Reading a nanobody interface on an Htaa domain, edit by edit

A tyrosine on one of the target's strands sits at the centre of this site, touched by several side chains from the nanobody's CDR2 loop. The target is an Htaa domain-containing protein from Microbacterium.

Target sequence: MIDVMDDSGDRAALRGPEMVSGLYWAVRESFVGYVAGTPDGQVFGDDGAETDGQGTFRFPLVATEHHGARWRIRFEGTVRFLAHGGMLNVTLASPVLDLDAEKGSLYVAVGDREVAILDVTPAAPVEVDGGWRVFPPLAAQLTPAGSALFGDVYAAGEPFAPLQVALPADAGTA

Starting nanobody: DVQLVESGGGLVQPGGSLRLSCAASESTLSLNVMAWYRQGPGEQRELVAVIIAFDVANYADSVKGRFTISRDNAKNMVYLLMSNLRPEDTAVYYCNRLGAGPWGQGTQVTVSS

A model of the two together, with the target as the first chain:
Amino acid sequence: MIDVMDDSGDRAALRGPEMVSGLYWAVRESFVGYVAGTPDGQVFGDDGAETDGQGTFRFPLVATEHHGARWRIRFEGTVRFLAHGGMLNVTLASPVLDLDAEKGSLYVAVGDREVAILDVTPAAPVEVDGGWRVFPPLAAQLTPAGSALFGDVYAAGEPFAPLQVALPADAGTA
Amino acid sequence: DVQLVESGGGLVQPGGSLRLSCAASESTLSLNVMAWYRQGPGEQRELVAVIIAFDVANYADSVKGRFTISRDNAKNMVYLLMSNLRPEDTAVYYCNRLGAGPWGQGTQVTVSS
């Protein structure tokens, strides 16, 4: 993406994409970098999930339930990590973020079940002009089930990348 | 906590341009949600622009079309390019993680004819 940063008579270039709702998540930089740097490594999005090519993924918004400080936010999309002839095979699908005033969890789909893979520190979102709500970065740590999903390479409690969430301001209203 | 240092402010005439910089002390993960705020004389601090991952950005209506937030993750830098400046843009400008963590000292922008 090329932008003009100079006022020397060039056109006023407003570069950069408009706000798009979703969960933005880098997972864990060291993990993503490891898989991407492995000779047979693959890191990709599926079912609507996208990557910026720099280690961050976007899961599209599906639904929002909101009451007071309580949020339950469903996303779609799948991010897959493959390496070592299939011995490394991690799938992060259909995340669900569940927050209240005291605690939060991120779930991913495993078969027909939702599995809480992260403990999340909640925060209230900030309303921004143009009809958006943006959460401050939400700190996240791996749960025991999350550790198992990653092949027990990372211990429970290990920090993972903070979560970023952007929602339309009217999300969660009837 | 991430330490943030603002710079690039100054005195400029109406219609002029400035680029503000925000240097972060820690990794690119800390820059995934970054915002610029401003506080004018006798006013409350207000959100001016926010940038999240994928360089997705949003702006206050008062600056939309004139200001651009951007970042360089390799340098741990966030920028605010301000164009077509007006006297009402006069303020101390701060970068912050959308209310998370401490505030820096800011950088003064003065737009005066």

Numbering runs sequentially along each chain, without an antibody scheme. All structures and binding effects here are computed predictions, not laboratory measurements.

That tyrosine is target Tyr24, initially contacted by binder Ile52, Ala53, Phe54 and Val56. CDR1 lies against target Glu29 and Gln164, while CDR3 reaches target Val126, Val134 and Pro136. Each step edits the binder and is compared with the reference, the best design so far.

Problem: Is p.Val56Asn, in CDR2, predicted to gain or lose affinity?

Solution: It gains predicted affinity and becomes the reference. Valine only packed against target Pro17, Met19 and Tyr24. Asparagine rests on target Glu18 and Met19 and hydrogen-bonds to Tyr24 and the Glu18 backbone. A small polar side chain seems to suit this spot by satisfying groups that valine cannot.

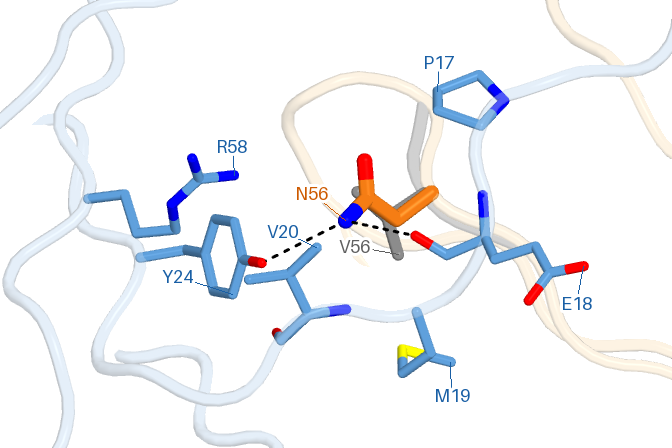
The p.Val56Asn edit, old side chain gray and new one orange, with target residues including Glu18, Met19 and Tyr24 in blue. Only one of the repeated predictions is pictured each time, with dashes for its possible hydrogen bonds; the text follows the consensus of the predictions, so the two can differ.

Problem: Does p.Asp55Tyr, in CDR2, sacrifice binding strength?

Solution: Yes, predicted strength falls sharply, so Asp55 stays. Both side chains merely graze target Pro17. Contacts fade elsewhere, including binder Leu29 with target Ala161 and binder Arg97 with target Pro137, but nothing local explains the drop.

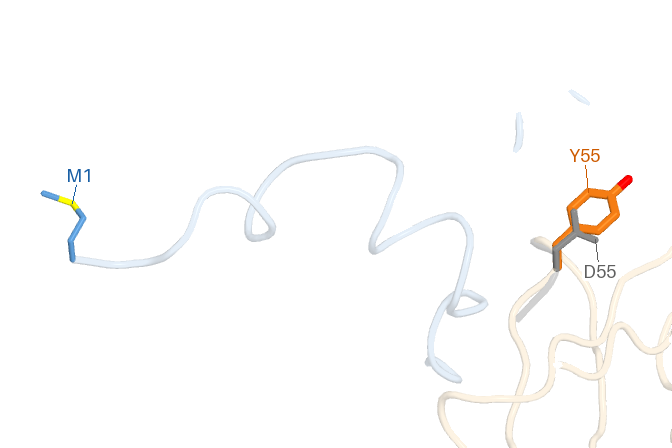
The p.Asp55Tyr edit with target Met1.

Problem: What happens to binding if we go with p.Leu98Lys, in CDR3?

Solution: Predicted binding gets much weaker, and the edit is dropped. Leucine lay on target Val126, Val134 and Pro136; with lysine, the complex cannot be placed reliably. This nonpolar patch probably offers little to compensate a charge.

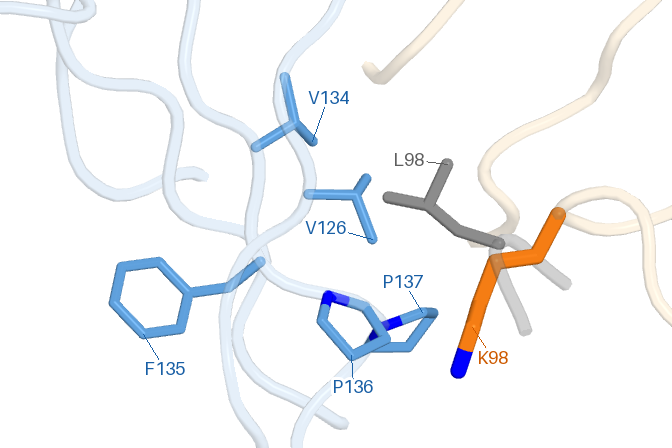
The p.Leu98Lys edit with target Val126, Val134 and Pro136.

Problem: Does p.Asp55Thr lose or gain affinity against the reference?

Solution: It loses a great deal of predicted affinity and is discarded. No dependable pose emerges, although the aspartate hardly touched the target. Since large and small replacements both fare badly, Asp55 may help shape the CDR2 turn.

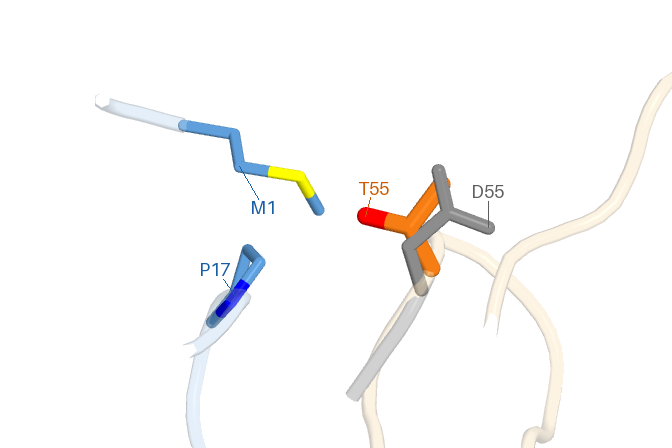
The p.Asp55Thr edit with target Met1 and Pro17.

Problem: Is binding strength sacrificed by p.Leu29Val, in CDR1?

Solution: No, predicted strength is about the same, and the reference stands. Leucine touched target Glu29 and Ala161, whereas the shorter valine makes no lasting contact. That packing apparently contributes little.

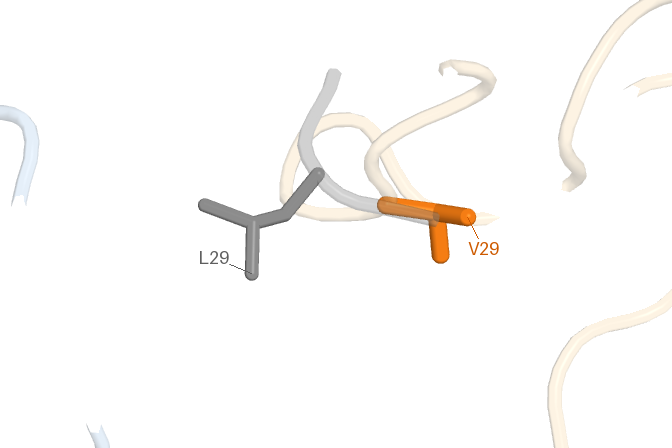
The p.Leu29Val edit, with the old binder laid onto the new pose and no target residue near enough to draw.

Problem: How does binding respond to p.Ser30Arg + p.Ala57Thr, in CDR1 and CDR2?

Solution: It is predicted to improve, and both edits enter the reference. Ser30 had no stable partner, but arginine forms a salt bridge with target Glu29 and a hydrogen bond to target Thr56. Ala57 paired backbone to backbone with target Pro17; threonine extends that pairing to target Met19 and adds a side-chain hydrogen bond to the Pro17 backbone.

Binder Leu31 also gains contacts with target Pro162 and Gln164, while binder Asn56 loses its bond to target Glu18. Because the edits arrive together, neither can claim the gain alone.

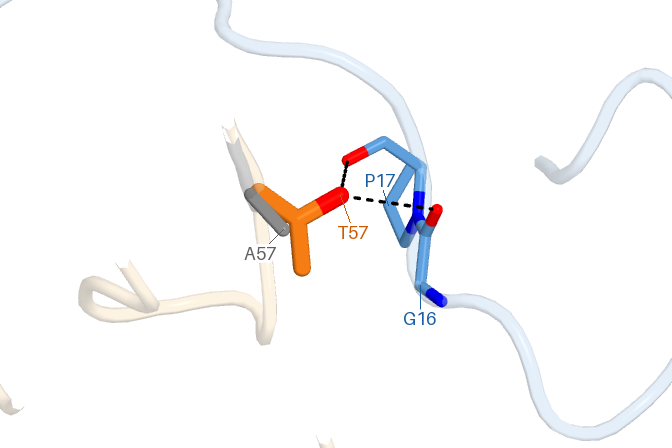
The p.Ala57Thr edit with target Gly16 and Pro17.

Problem: Would p.Asn58Thr, in CDR2, raise or lower affinity?

Solution: It raises predicted affinity and is carried forward. Asparagine touched target Val128 and hydrogen-bonded to the target's Asp129 backbone. Threonine gives up that bond and settles against target Met19, Val128 and Trp132. Among these largely nonpolar neighbours, packing seems worth more than the lost bond.

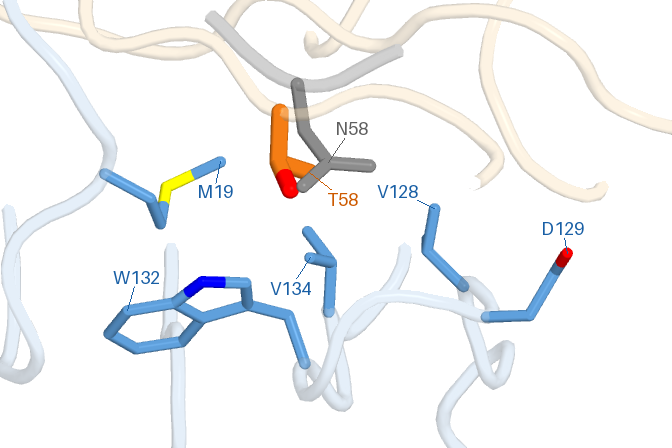
The p.Asn58Thr edit with target Met19, Val128, Asp129 and Trp132.

Problem: Does p.Thr57Met cost binding strength?

Solution: Yes, predicted strength drops, so Thr57 stays. Methionine keeps the backbone pairing with target Pro17 and Met19 and adds contact with target Gly16. However, it has no hydroxyl to bond to the Pro17 backbone, which plausibly accounts for the loss.

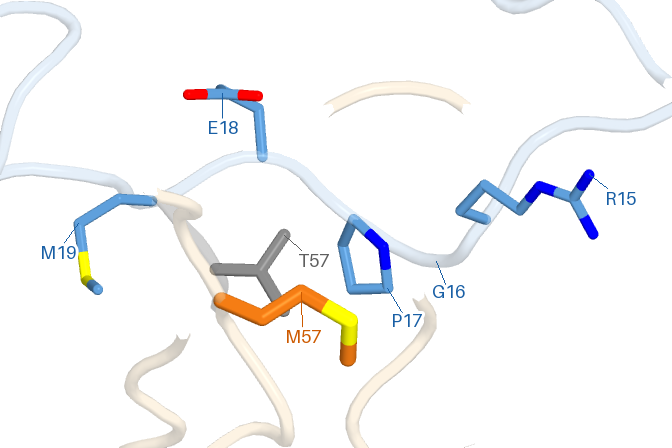
The p.Thr57Met edit with target Gly16, Pro17 and Met19.

Problem: What happens to binding with p.Thr57Ile + p.Thr58His?

Solution: It is predicted to weaken greatly, and neither edit is kept. Isoleucine, like methionine, retains the backbone pairing but loses the side-chain bond to target Pro17. Histidine keeps threonine's packing partners, adds target Gly130 and bonds to the target's Asp129 backbone, while binder Asp61 loses its bond to that residue. The missing hydroxyl at binder position 57 may contribute, but the two effects cannot be separated.

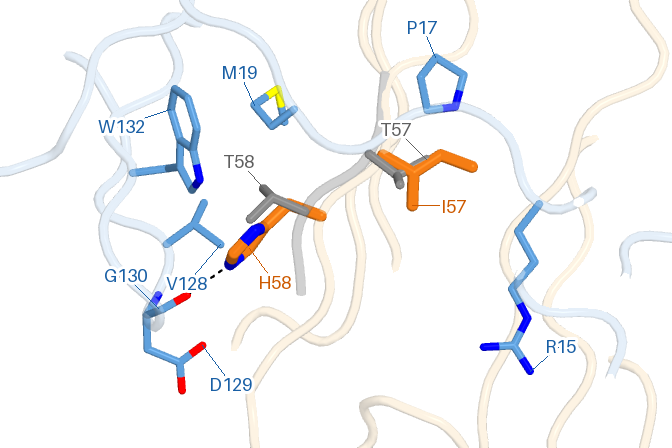
The p.Thr57Ile + p.Thr58His edits with target Pro17, Met19, Val128, Asp129 and Trp132.

Problem: Does the p.Phe54Arg variant, altered in CDR2, gain or lose affinity?

Solution: It loses heavily in predicted affinity, and Phe54 remains. The ring nestled among target Tyr24, Glu50, Thr51, Asp52, Thr56, Phe57 and Arg58. Arginine forms a salt bridge with target Glu50 but no longer packs against Thr51, Phe57 or Arg58. Despite its acidic residues, this pocket appears to value filling over charge pairing.

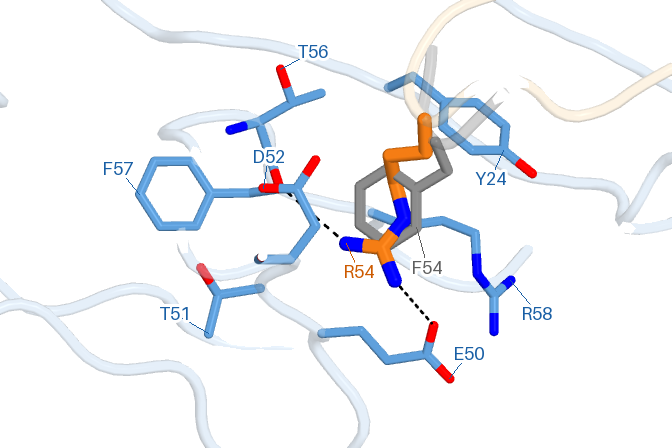
The p.Phe54Arg edit with target Tyr24, Glu50, Asp52, Phe57 and Arg58.

Problem: Does p.Tyr59Thr, at the end of CDR2, sacrifice binding strength?

Solution: No, predicted strength is roughly preserved, and the reference is unchanged. Tyrosine only brushed target Val128, Asp129 and Gly130, and threonine brushes Asp129 alone. The ring seems to do little at this edge.

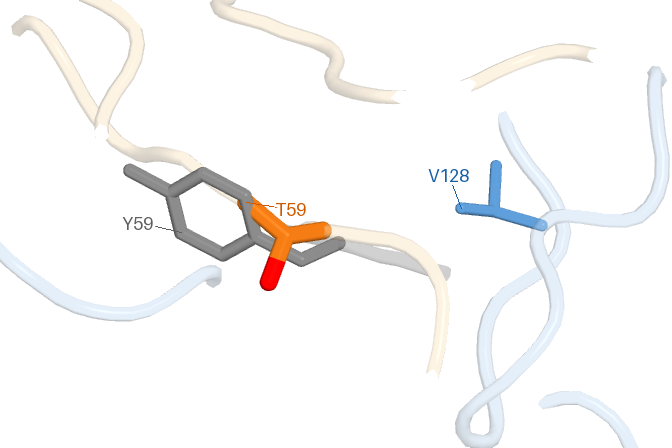
The p.Tyr59Thr edit with target Val128.

Problem: What becomes of binding if we choose p.Phe54Val?

Solution: Predicted binding gets far weaker, and the edit is set aside. Valine still touches target Tyr24, Asp52 and Thr56, but loses Glu50, Thr51, Phe57 and Arg58. Together with the arginine result, this suggests the pocket needs a broad ring, and that being nonpolar is not enough.

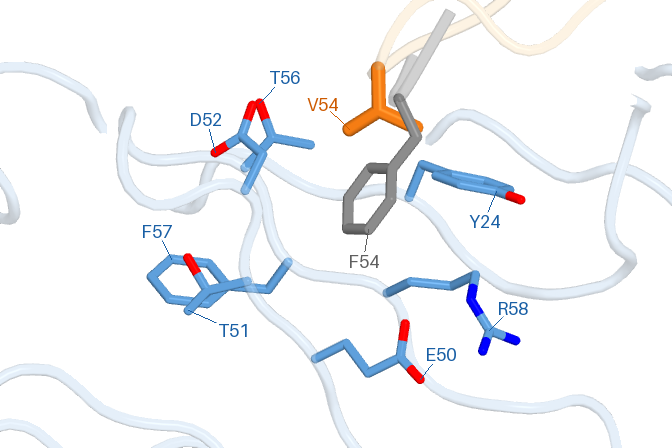
The p.Phe54Val edit with target Tyr24, Asp52, Thr56 and Phe57.

Problem: Is affinity lost or gained with p.Ala53Met + p.Phe54Thr, both in CDR2?

Solution: Much predicted affinity is lost, so the reference holds. Ala53 sat against target Tyr24, its backbone bonded to target Gln164, but the variant yields no trustworthy pose. Removing the Phe54 ring could be enough to explain this, leaving methionine's own effect unknown.

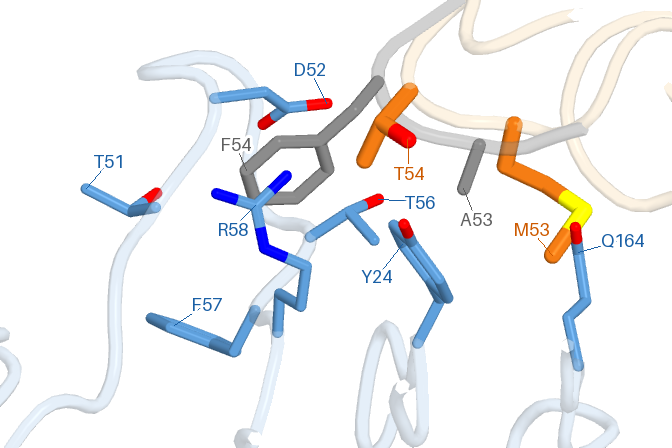
The p.Ala53Met + p.Phe54Thr variant laid onto the earlier pose, with target Tyr24, Thr56, Phe57 and Gln164.

Problem: Does p.Ile52Val + p.Asn56Asp, in CDR2, give up binding strength?

Solution: No, predicted strength is about level, and the pair is not adopted. Valine touches target Met19 and Tyr24 as isoleucine did. Aspartate keeps asparagine's packing and its bond to target Tyr24, and adds a salt bridge with target Arg58. The bridge brings no net gain here, though the edits could offset each other.

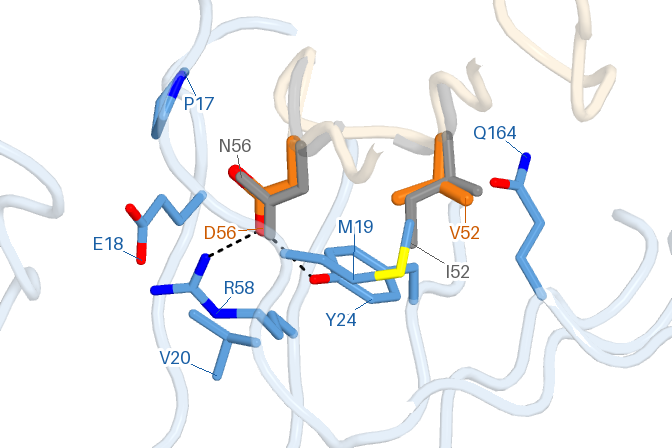
The p.Ile52Val + p.Asn56Asp edits with target Glu18, Met19, Tyr24 and Arg58.

Problem: What happens to binding if we go with p.Thr58Leu?

Solution: Nothing really; the prediction is roughly unchanged, and Thr58 stays. Leucine meets the same target Met19, Val128 and Trp132, while CDR3 picks up contacts with target Pro136 and Pro137. Leucine has no hydroxyl, which supports the idea that this position works through packing.

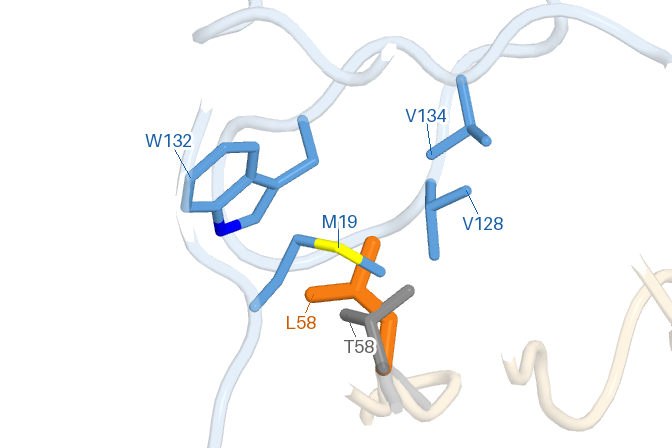
The p.Thr58Leu edit with target Met19, Val128 and Trp132.

Problem: Does p.Tyr59Val gain or lose affinity against the reference?

Solution: Neither is predicted, and Tyr59 is retained. Valine skims target Val128 and Asp129 much as tyrosine did. As with threonine here, binder Leu31 loses contact with target Glu29 and binder Asp61 loses its bond to target Asp129, at no evident cost.

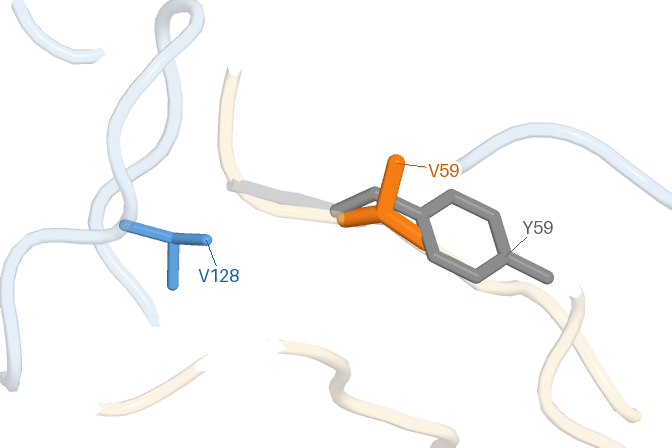
The p.Tyr59Val edit with target Val128.

The best design overall carries p.Ser30Arg + p.Val56Asn + p.Ala57Thr + p.Asn58Thr. It is predicted to bind far better than the starting nanobody, with a confidently modelled interface.

Final nanobody: DVQLVESGGGLVQPGGSLRLSCAASESTLRLNVMAWYRQGPGEQRELVAVIIAFDNTTYADSVKGRFTISRDNAKNMVYLLMSNLRPEDTAVYYCNRLGAGPWGQGTQVTVSS

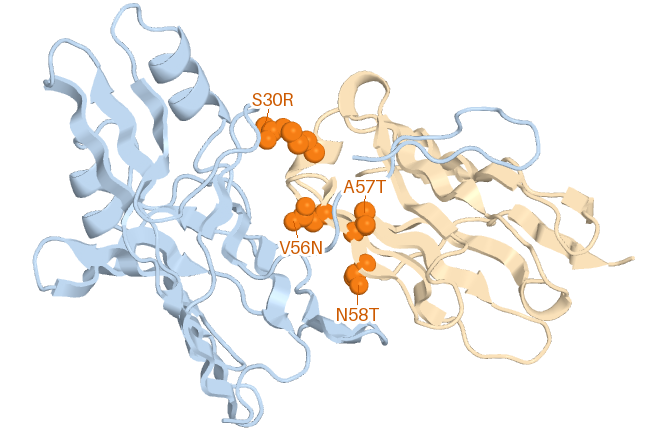
The final complex, target pale blue and binder pale orange, with side chains that differ from the start as orange spheres.

The predictions favor an interface carried mainly by CDR2. Binder position 54 wants phenylalanine in the pocket beside target Tyr24, and position 56 a small polar group that hydrogen-bonds to that tyrosine. Position 57 favors threonine, bonded to the target's Pro17 backbone, and position 58 threonine or leucine against target Met19, Val128 and Trp132.

Outside CDR2, the predictions favor leucine at binder position 98, on the target's nonpolar patch. Arg30 pairs with target Glu29, though its benefit is never isolated. Binder positions 29 and 59 tolerate the smaller residues tried. The changes to avoid are removing the Phe54 ring or the Thr57 hydroxyl, putting lysine at position 98, and replacing Asp55, which seems to matter despite making almost no contact.